# A nanobody against a helical surface of a Bacteroidota RNA-binding protein

The site studied here, on an RNA-binding protein from Bacteroidota, posed a problem of mixed chemistry. Its helices placed methionine, leucine and valine among acidic and basic side chains, so a binder had to cover nonpolar surface without burying charges that lacked a partner. Every structure and every effect on binding described below was computed, and none was measured.

Target sequence: MLNFIRVRRSNEQDIGEVLKDFFKAFKIDGKVNEIRIKEVWEEVMGKTMARYTSDVRLHNGQLKVFINSAPLKHELTYNKDVIIQRINEAFGEEIVNKLIIH

Starting nanobody sequence: QVQLVESGGGLVQAGGSLRLSCAASERTSRINIMGWFRQAPGKEREFVAAINTGVDRTDYADSVKGRFTISRDNNKNTISLQMNSLKPEDTAVYYCAAREGGIIIPLAPMYDHWGQGTQVTVSS

Backbone model:
């Protein structure tokens, strides 16, 4: 398991908070998360899942994933809560509150 | 390159027990899910059980719940499948499999690495 999203505290915490405020001030926080969500999806779910995923969209806390396999869509539906938890852990904050599987 | 090596297969009478083991050669990295599939002649490869080696989560096919137990040993590169109360319908080649990602998915196409298989035969 790759553990790139680790909230670690010290000098990095100070810089991270300043950058977070900066992004909020310019209203680009949502765009940064949209770019990162595709990377996080692959990190959490693995490369083979990413190959079956035609698109990943994040808007207002809703994560939409477009899956090219009916059996796989079925299996993902039973794992929604765990998937949401793992995605948010990778971000280091609660970005996703609902998962929609198309 | 990951190599998975199964052991412990064989012939056993119905009602008996077998323990399968799977050792992953060297790994590393992003493989957190290991498990077992089986294939009987003329049938598709089907999910049996899997474990997330990073956390203590397991999943089982309904047909083996209560009879089979998957576990990992102290090093995270080896898993075992304890098979109790074996039935003739458990006869199959058992394959160890591993996938990248942190979610157990009971579908063979989602597994990135496969062993050569070990035969389990349950006689009546």
């Amino acid at each position: 398991m790759l553990n790139f999203i680790r909230v670690r505290r010290s000098n990095e915490q100070d810089i991270g908070e300043v950058l977070k405020d900066f992004f909020k001030a310019f209203k680009i926080d949502g765009k940064v998360n949209e770019i990162r969500i595709k990377e996080v999806w692959e990190e959490v779910m693995g490369k083979t899942m990413a190959r079956y995923t035609s698109d990943v969209r994040l808007h207002n806390g809703q994560l939409k994933v477009f899956i090219n396999s009916a059996p796989l869509k079925h299996e993902l539906t039973y794992n929604k809560d765990v998937i949401i938890q793992r995605i948010n852990e990778a971000f280091g904050e609660e970005i996703v509150n609902k998962l929609i599987i198309h | 390159q990951v190599q998975l090596v199964e052991s412990g297969g064989g012939l056993v009478q119905a009602g008996g027990s077998l323990r399968l083991s799977c050792a992953a050669s060297e790994r590393t990295s992003r493989i957190n899910i290991m498990g077992w599939f089986r294939q009987a002649p003329g049938k598709e490869r089907e999910f049996v059980a899997a474990i997330n080696t990073g956390v203590d989560r397991t999943d089982y096919a309904d047909s083996v719940k209560g009879r089979f137990t998957i576990s990992r040993d102290n090093n995270k590169n080896t898993i075992s499948l304890q098979m109790n109360s074996l039935k003739p319908e458990d006869t199959a080649v058992y394959y160890c499999a591993a996938r990248e990602g942190g979610i157990i998915i009971p579908l063979a196409p989602m597994y990135d690495h496969w062993g050569q298989g070990t035969q389990v035969t349950v006689s009546s």

Residues are numbered sequentially along each chain, without an antibody numbering scheme. The starting nanobody met the target mainly through its third binding loop, CDR3. Each design was made from the running best and compared with it. Replacements always refer to the binder.

## CDR3 and the neighbouring loops

The first design combined N32G, I105V and L107F, which pushed predicted binding sharply downward. In CDR3, I105 had rested on target L72, and L107 on target P71, L72 and E75, while N32 in CDR1 had no stable partner. The variant could not be placed reliably on the target. Reshaping two nearby hydrophobic side chains may have spoiled the fit, but no single replacement could be blamed.

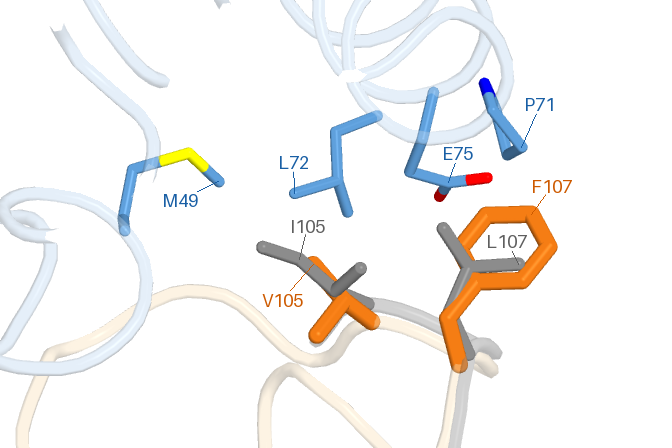
L107F and I105V near target M49, P71, L72 and E75, with old side chains in gray, new ones in orange and target residues in blue. Dashes in these pictures mark polar contacts in a single prediction; some don't hold up in repeat predictions, and the text doesn't count them.

The G102L variant looked, in the model, like a better binder than the running best. The CDR3 glycine had hydrogen-bonded through its backbone to target R86 and to the backbone of target V44. Leucine kept the V44 bond and, in place of the R86 bond, packed against both residues. It probably covered nonpolar surface that glycine had left bare, since even arginine offers a hydrocarbon stem. G102L was carried forward.

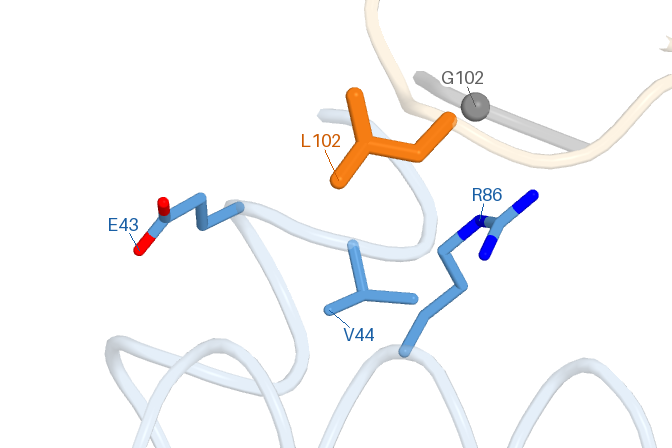
G102L beside target E43, V44 and R86.

Swapping in N52L was predicted to leave the nanobody a stronger binder. This CDR2 asparagine had made no lasting contact, and leucine only grazed target R86, while binder D112 lost its packing against target K47. These contacts did not explain the gain. N52L joined the running best.

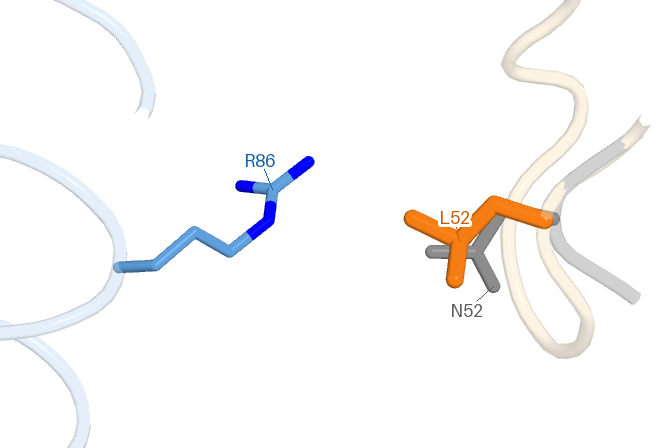
N52L near target R86.

## The middle of CDR3

Together, R30S, I105G, P106I and D112G made predicted binding much weaker, and no reliable pose emerged. In the running best, I105 lay against target M49, P106 lay against target E75, and D112 hydrogen-bonded to target T48. R30 in CDR1 had no regular partner. Adding glycines while removing a proline plausibly loosened CDR3, in addition to stripping away contacting side chains.

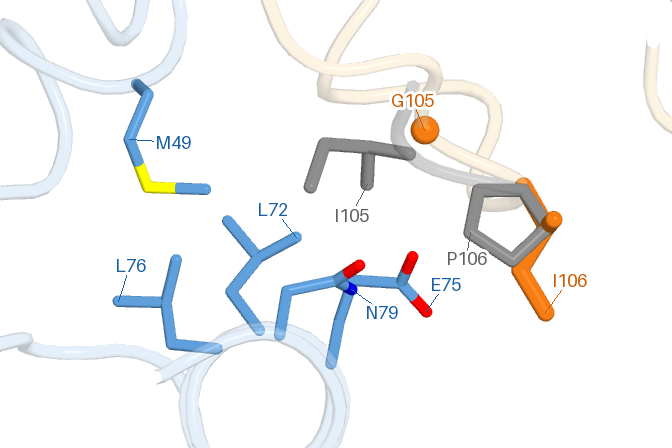
I105G and P106I with target M49, L72, E75, L76 and N79.

The expected effect of G101I, I104M and I105F on affinity was strongly detrimental. G101 had skimmed the target from E43 to G46, I104 had brushed target N79, and I105 had packed against target M49. The variant had no dependable bound arrangement. Crowding was a possible cause, although this design could not show where it arose.

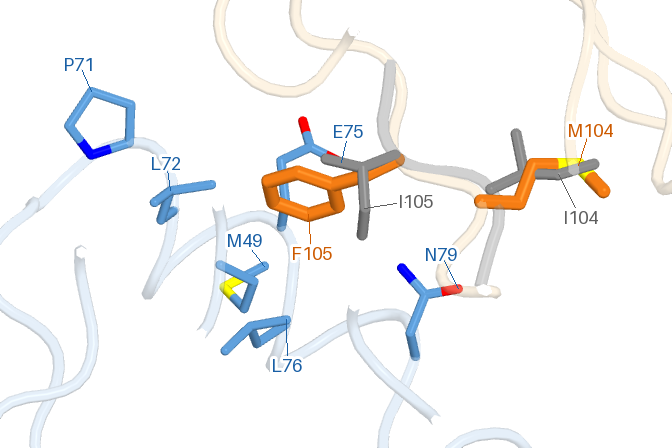
I105F and I104M laid onto the earlier design's pose, with target M49, P71, L72, E75, L76 and N79.

Following L107G, the modelled complex showed greatly impaired binding. Leucine had covered target P71, L72 and E75, whereas glycine scarcely reached E75, and the binder shifted. Binder L102 exchanged its packing on target R86 for E43, and binder I103 left target M45 and N79 as I105 moved onto M45. Such widespread rearrangement suggested that glycine's flexibility had disturbed the whole loop.

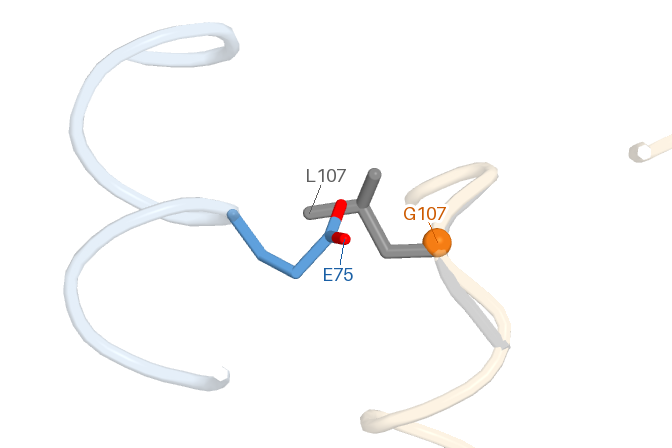
L107G near target E75, with the old binder laid onto the new pose.

I104Q pushed predicted binding downward. Both side chains made only glancing contact with target N79, and binder I105 gained packing against target E75, so the contacts did not account for the decline. The branched, nonpolar isoleucine may have helped support the loop itself.

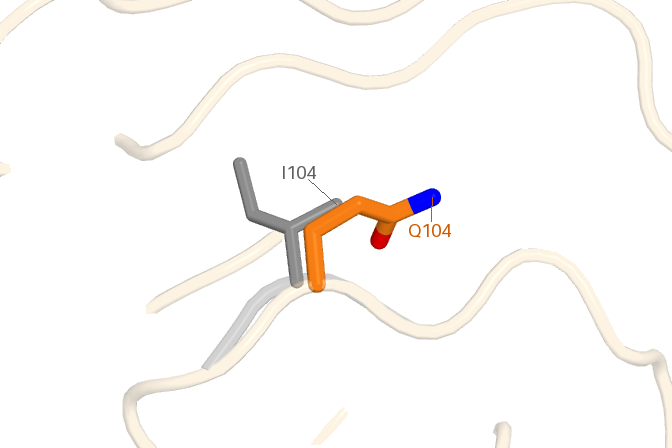
I104Q, with no target residue close enough to be drawn.

The variant carrying G101I alone looked like a far worse binder in the prediction, and it lacked a credible pose. Glycine had lain alongside target E43, V44, M45 and G46, where there was probably no room for a branched side chain. It may also have allowed a backbone turn that isoleucine disfavors. This replacement was sufficient to explain the earlier result with I104M and I105F, leaving their own effects unknown.

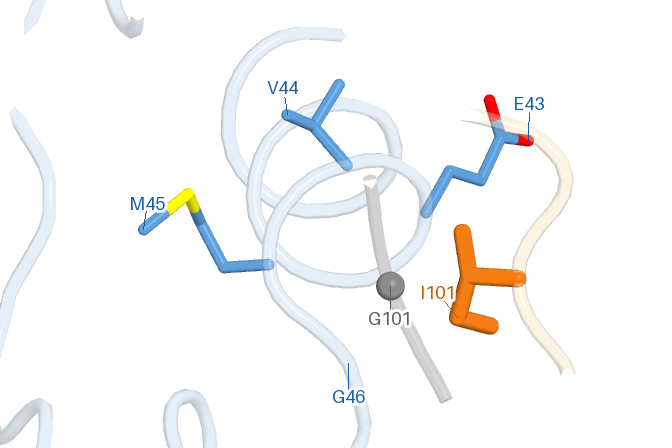
G101I against target E43, V44, M45 and G46.

## The surfaces around target R86 and L72

Swapping in V55D, I103V and M110L was expected to leave the nanobody a stronger binder. In CDR2, where valine had made no steady contact, D55 formed a salt bridge with target R86. The smaller V103 retained target M45, N79 and I83 but released V44 and V82, and L110 retained target T48, M49 and L72 but released Y52. Binder L102 also regained its backbone bond to target R86, while I105 and D112 gained packing on target E75 and K47, respectively. Charge pairing was an attractive explanation, but its contribution was not isolated. All three replacements were carried forward.

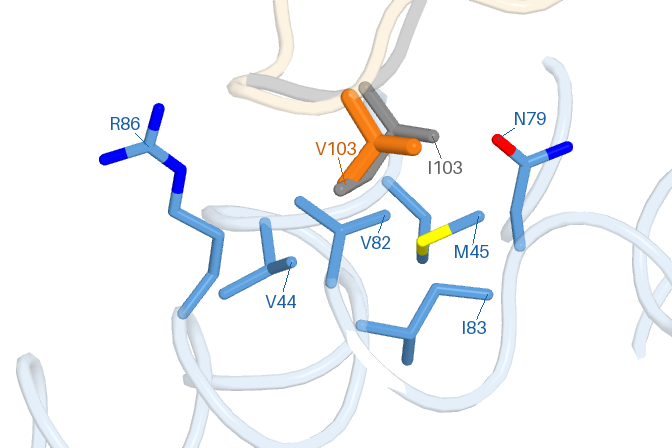
I103V among target V44, M45, N79, V82, I83 and R86.

D55G, E100D and L110M made predicted binding essentially no different, and the running best was retained. Glycine removed the salt bridge to target R86. Binder E100 had packed on target K47 near the like-charged E42, whereas the shorter aspartate rested on target G46 and hydrogen-bonded to the backbone of K47. Methionine covered the same target residues as leucine, and binder D112 lost its packing on target K47. Either the salt bridge mattered little or other changes offset its loss.

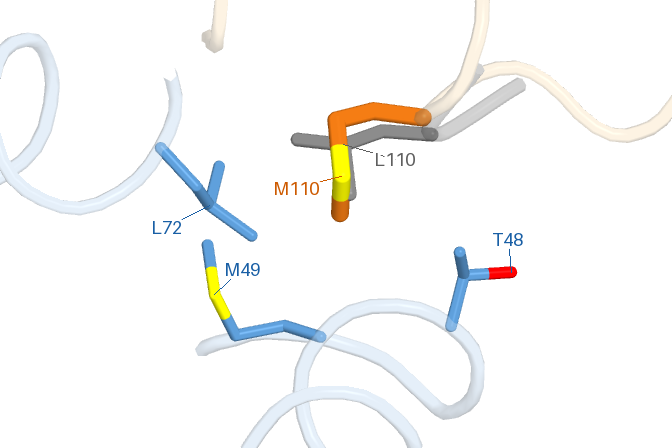
L110M against target T48, M49 and L72.

No appreciable effect on affinity was expected from L107A, which was not adopted. Alanine gave up leucine's packing on target P71, L72 and E75, only brushing the latter two, while binder V103 gained packing on target R86. A large side chain was evidently dispensable at this position. The contrast with glycine suggested that backbone restraint mattered more than bulk, although the two were tested in different backgrounds.

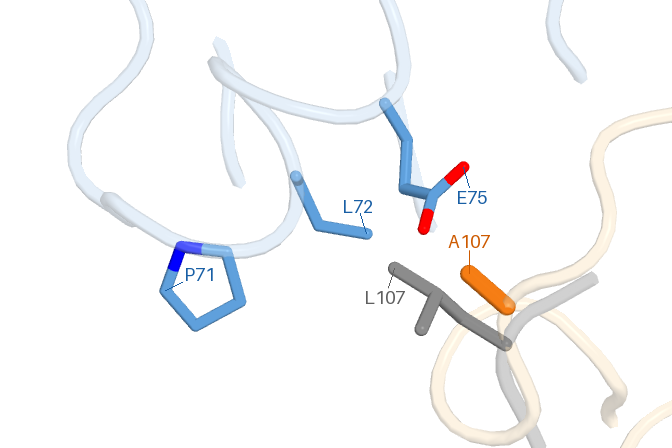
L107A beside target P71, L72 and E75.

Following D55Y, L102E and P109Q, the modelled complex showed about the same binding, so the running best stood. Tyrosine lost the salt bridge to target R86. E102 kept the backbone bond and packing with target V44 but lost contact with R86, despite its complementary charge. Binder P109 had only grazed target T48, whereas glutamine hydrogen-bonded to target S69 and packed on L72. These gains may have balanced the losses.

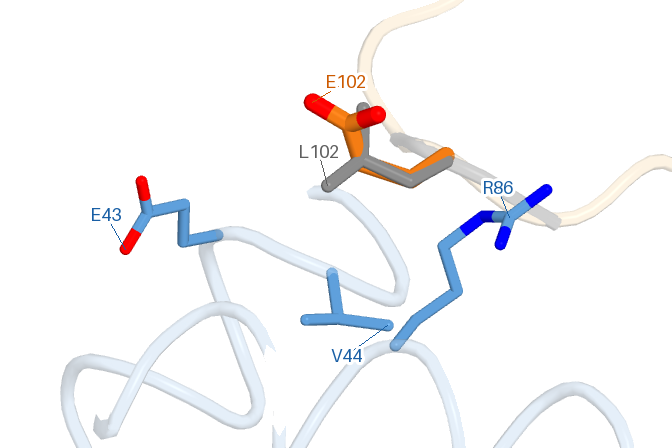
L102E with target E43, V44 and R86.

## CDR3 along target E75 and the M45 to M49 stretch

The combination of I105L, P106R, L107S and D112P pushed predicted binding upward. Binder residues 105 to 107 had all packed against target E75. Leucine at 105 kept that contact and added target N79, while R106 and S107 hydrogen-bonded to E75 through their backbones. Serine also bonded through its hydroxyl, though it gave up leucine's packing on target P71 and L72. P112 lost the bond to target T48 and the packing on K47. Elsewhere, binder V103 traded target N79 for R86, and binder R30 approached the like-charged target K47.

A glutamate is well served by hydrogen-bond donors, so the new arrangement around target E75 plausibly helped. No salt bridge from R106 was seen, and credit belonged to the group. All four replacements were carried forward.

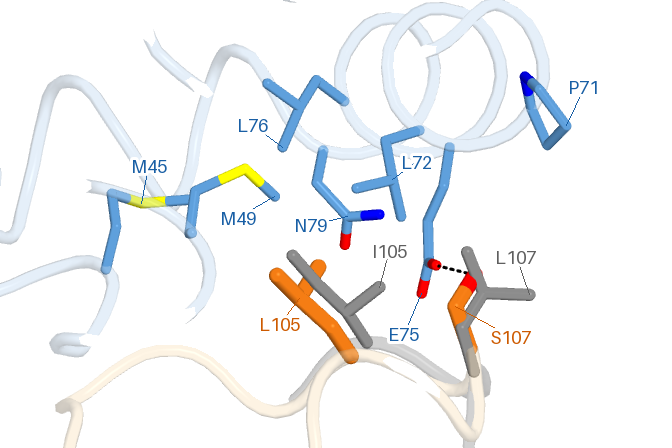
I105L and L107S with target M45, M49, P71, L72, E75, L76 and N79.

The variant with R30P, L102R, I104L and L110K looked like a far worse binder to the model, which could not settle on a pose. R30 had been near target K47, I104 had brushed target N79, L102 had engaged target V44 and R86, and L110 had covered target T48, M49 and L72. An arginine facing R86 and a lysine on a largely nonpolar patch were both plausible liabilities, but neither was tested alone.

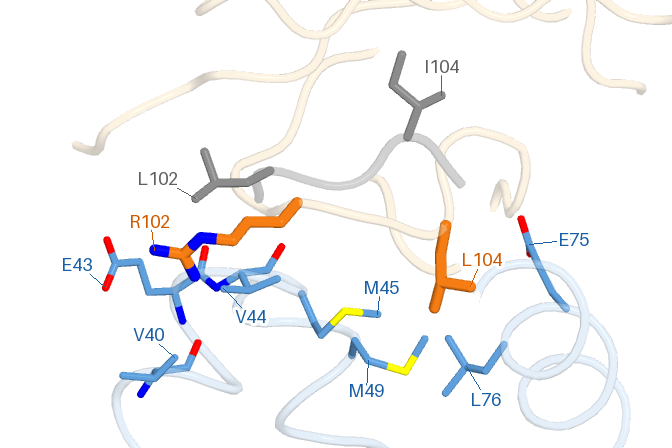
L102R and I104L laid onto the earlier design's pose, with target V40, E43, V44, M45, M49, E75 and L76.

Swapping in P109G was predicted to leave an about equally good binder, and it was not kept. Proline had lightly touched target T48 and Y52, and glycine still grazed T48. This peripheral position apparently needed neither the ring's contacts nor its rigidity.

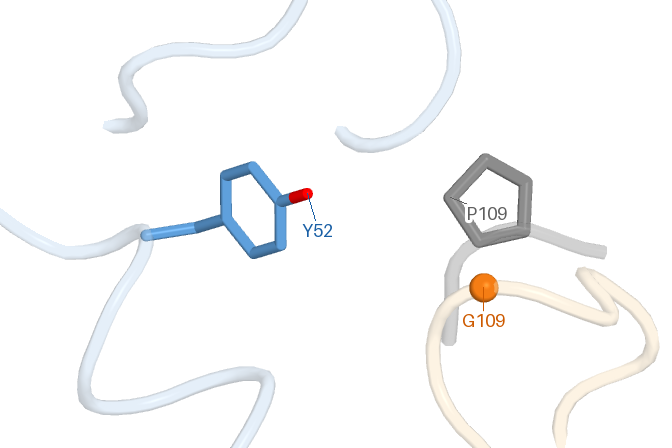
P109G near target Y52.

R99K made predicted binding weaker. Arginine had hydrogen-bonded to the backbone of target M45, which lysine hardly reached. Binder L102 also lost its backbone bond to target R86, and L105 left target E75 and N79, despite new packing by V103 and I104. Because the charge was conserved, the reach and bonding geometry of arginine's guanidinium group probably helped hold the loop in place.

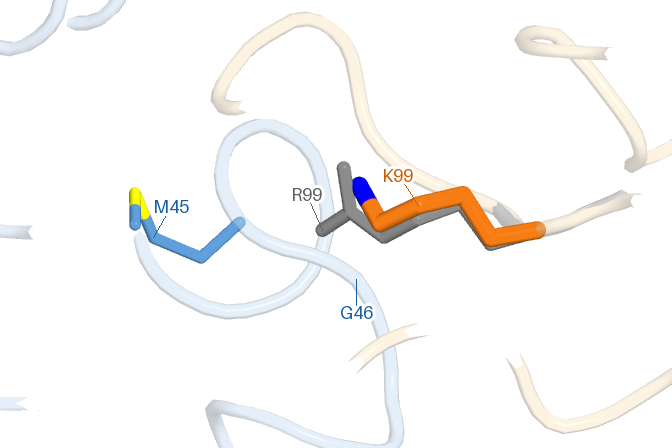
R99K beside target M45 and G46.

The expected effect of L52D, S107N and L110T on affinity was detrimental. D52 turned a faint contact with target R86 into a salt bridge, and N107 preserved the hydrogen bonds to target E75 while adding packing on L72. T110, however, kept only target L72, losing T48 and M49. Binder V103 moved from target R86 to N79, and L105 from target N79 to M45. Poorer coverage by the small, polar threonine was one likely cost, and the added salt bridge did not make up the overall loss.

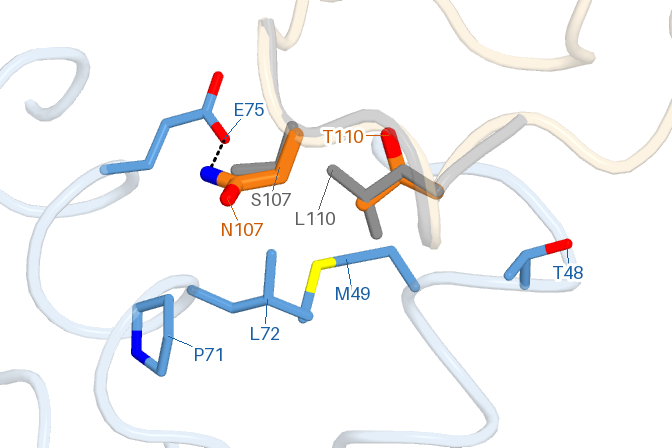
L110T and S107N with target T48, M49, P71, L72 and E75.

## CDR1, CDR2 and binder position 110

Following R30S, the modelled complex showed virtually unchanged binding, and the running best remained. Serine removed the positive charge near target K47 and made no lasting contact itself. Any repulsion was probably weak, perhaps screened by solvent. This also suggested that the CDR3 changes had caused the large decline when R30S was tried earlier.

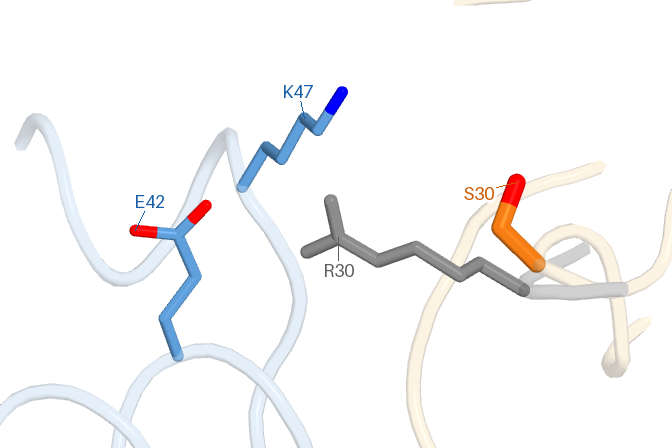
R30S near target E42 and K47.

D55N, R57G and L110I together moved predicted binding neither appreciably up nor down, and were not adopted. Asparagine reduced the salt bridge with target R86 to a light touch, while glycine removed the like charge that R57 had held nearby. Losing an attraction and a repulsion together may have cancelled out. I110 lost target T48 but kept M49 and L72, consistent with a preference for a sizeable nonpolar side chain.

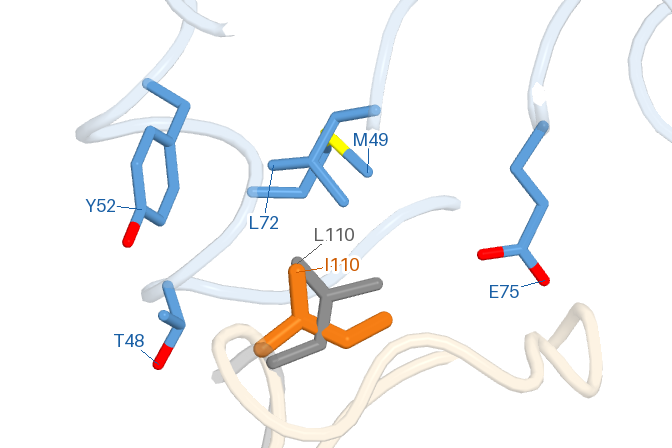
L110I with target T48, M49, Y52, L72 and E75.

## What the target asked of a binder

The best design overall carried N52L, V55D, G102L, I103V, I105L, P106R, L107S, M110L and D112P. Its interface was modelled with confidence, and its predicted binding was far better than that of the starting nanobody.

Final nanobody sequence: QVQLVESGGGLVQAGGSLRLSCAASERTSRINIMGWFRQAPGKEREFVAAILTGDDRTDYADSVKGRFTISRDNNKNTISLQMNSLKPEDTAVYYCAAREGLVILRSAPLYPHWGQGTQVTVSS

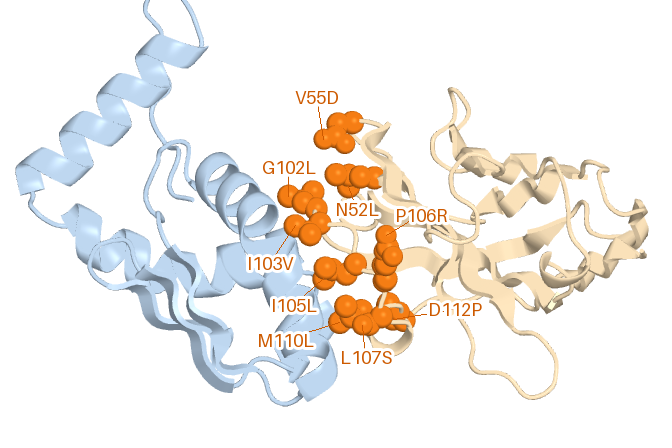
The whole final complex, with the target in pale blue, the binder in pale orange and side chains that differ from the start as orange spheres.

The predictions favored an interface carried by CDR3, with arginine at binder position 99 to reach the backbone of target M45 and glycine at 101 to lie close to the target. Leucine suited position 102, with its backbone bonded to target V44, although glutamate was tolerated in one combination. Aliphatic side chains suited position 103, against target M45 and I83, and position 105, against target E75 and N79. Position 110 accepted leucine, methionine or isoleucine over target M49 and L72. Target E75 was well matched by backbone donors at 106 and 107 and a serine hydroxyl at 107. In CDR2, leucine was preferred to asparagine at 52, while the salt bridge from 55 appeared optional.

The predictions argued against isoleucine at 101, glycine at 107, lysine at 99 and glutamine at 104. On less certain evidence from combined replacements, they also disfavored a positive charge at 102 and small polar or charged side chains at 110.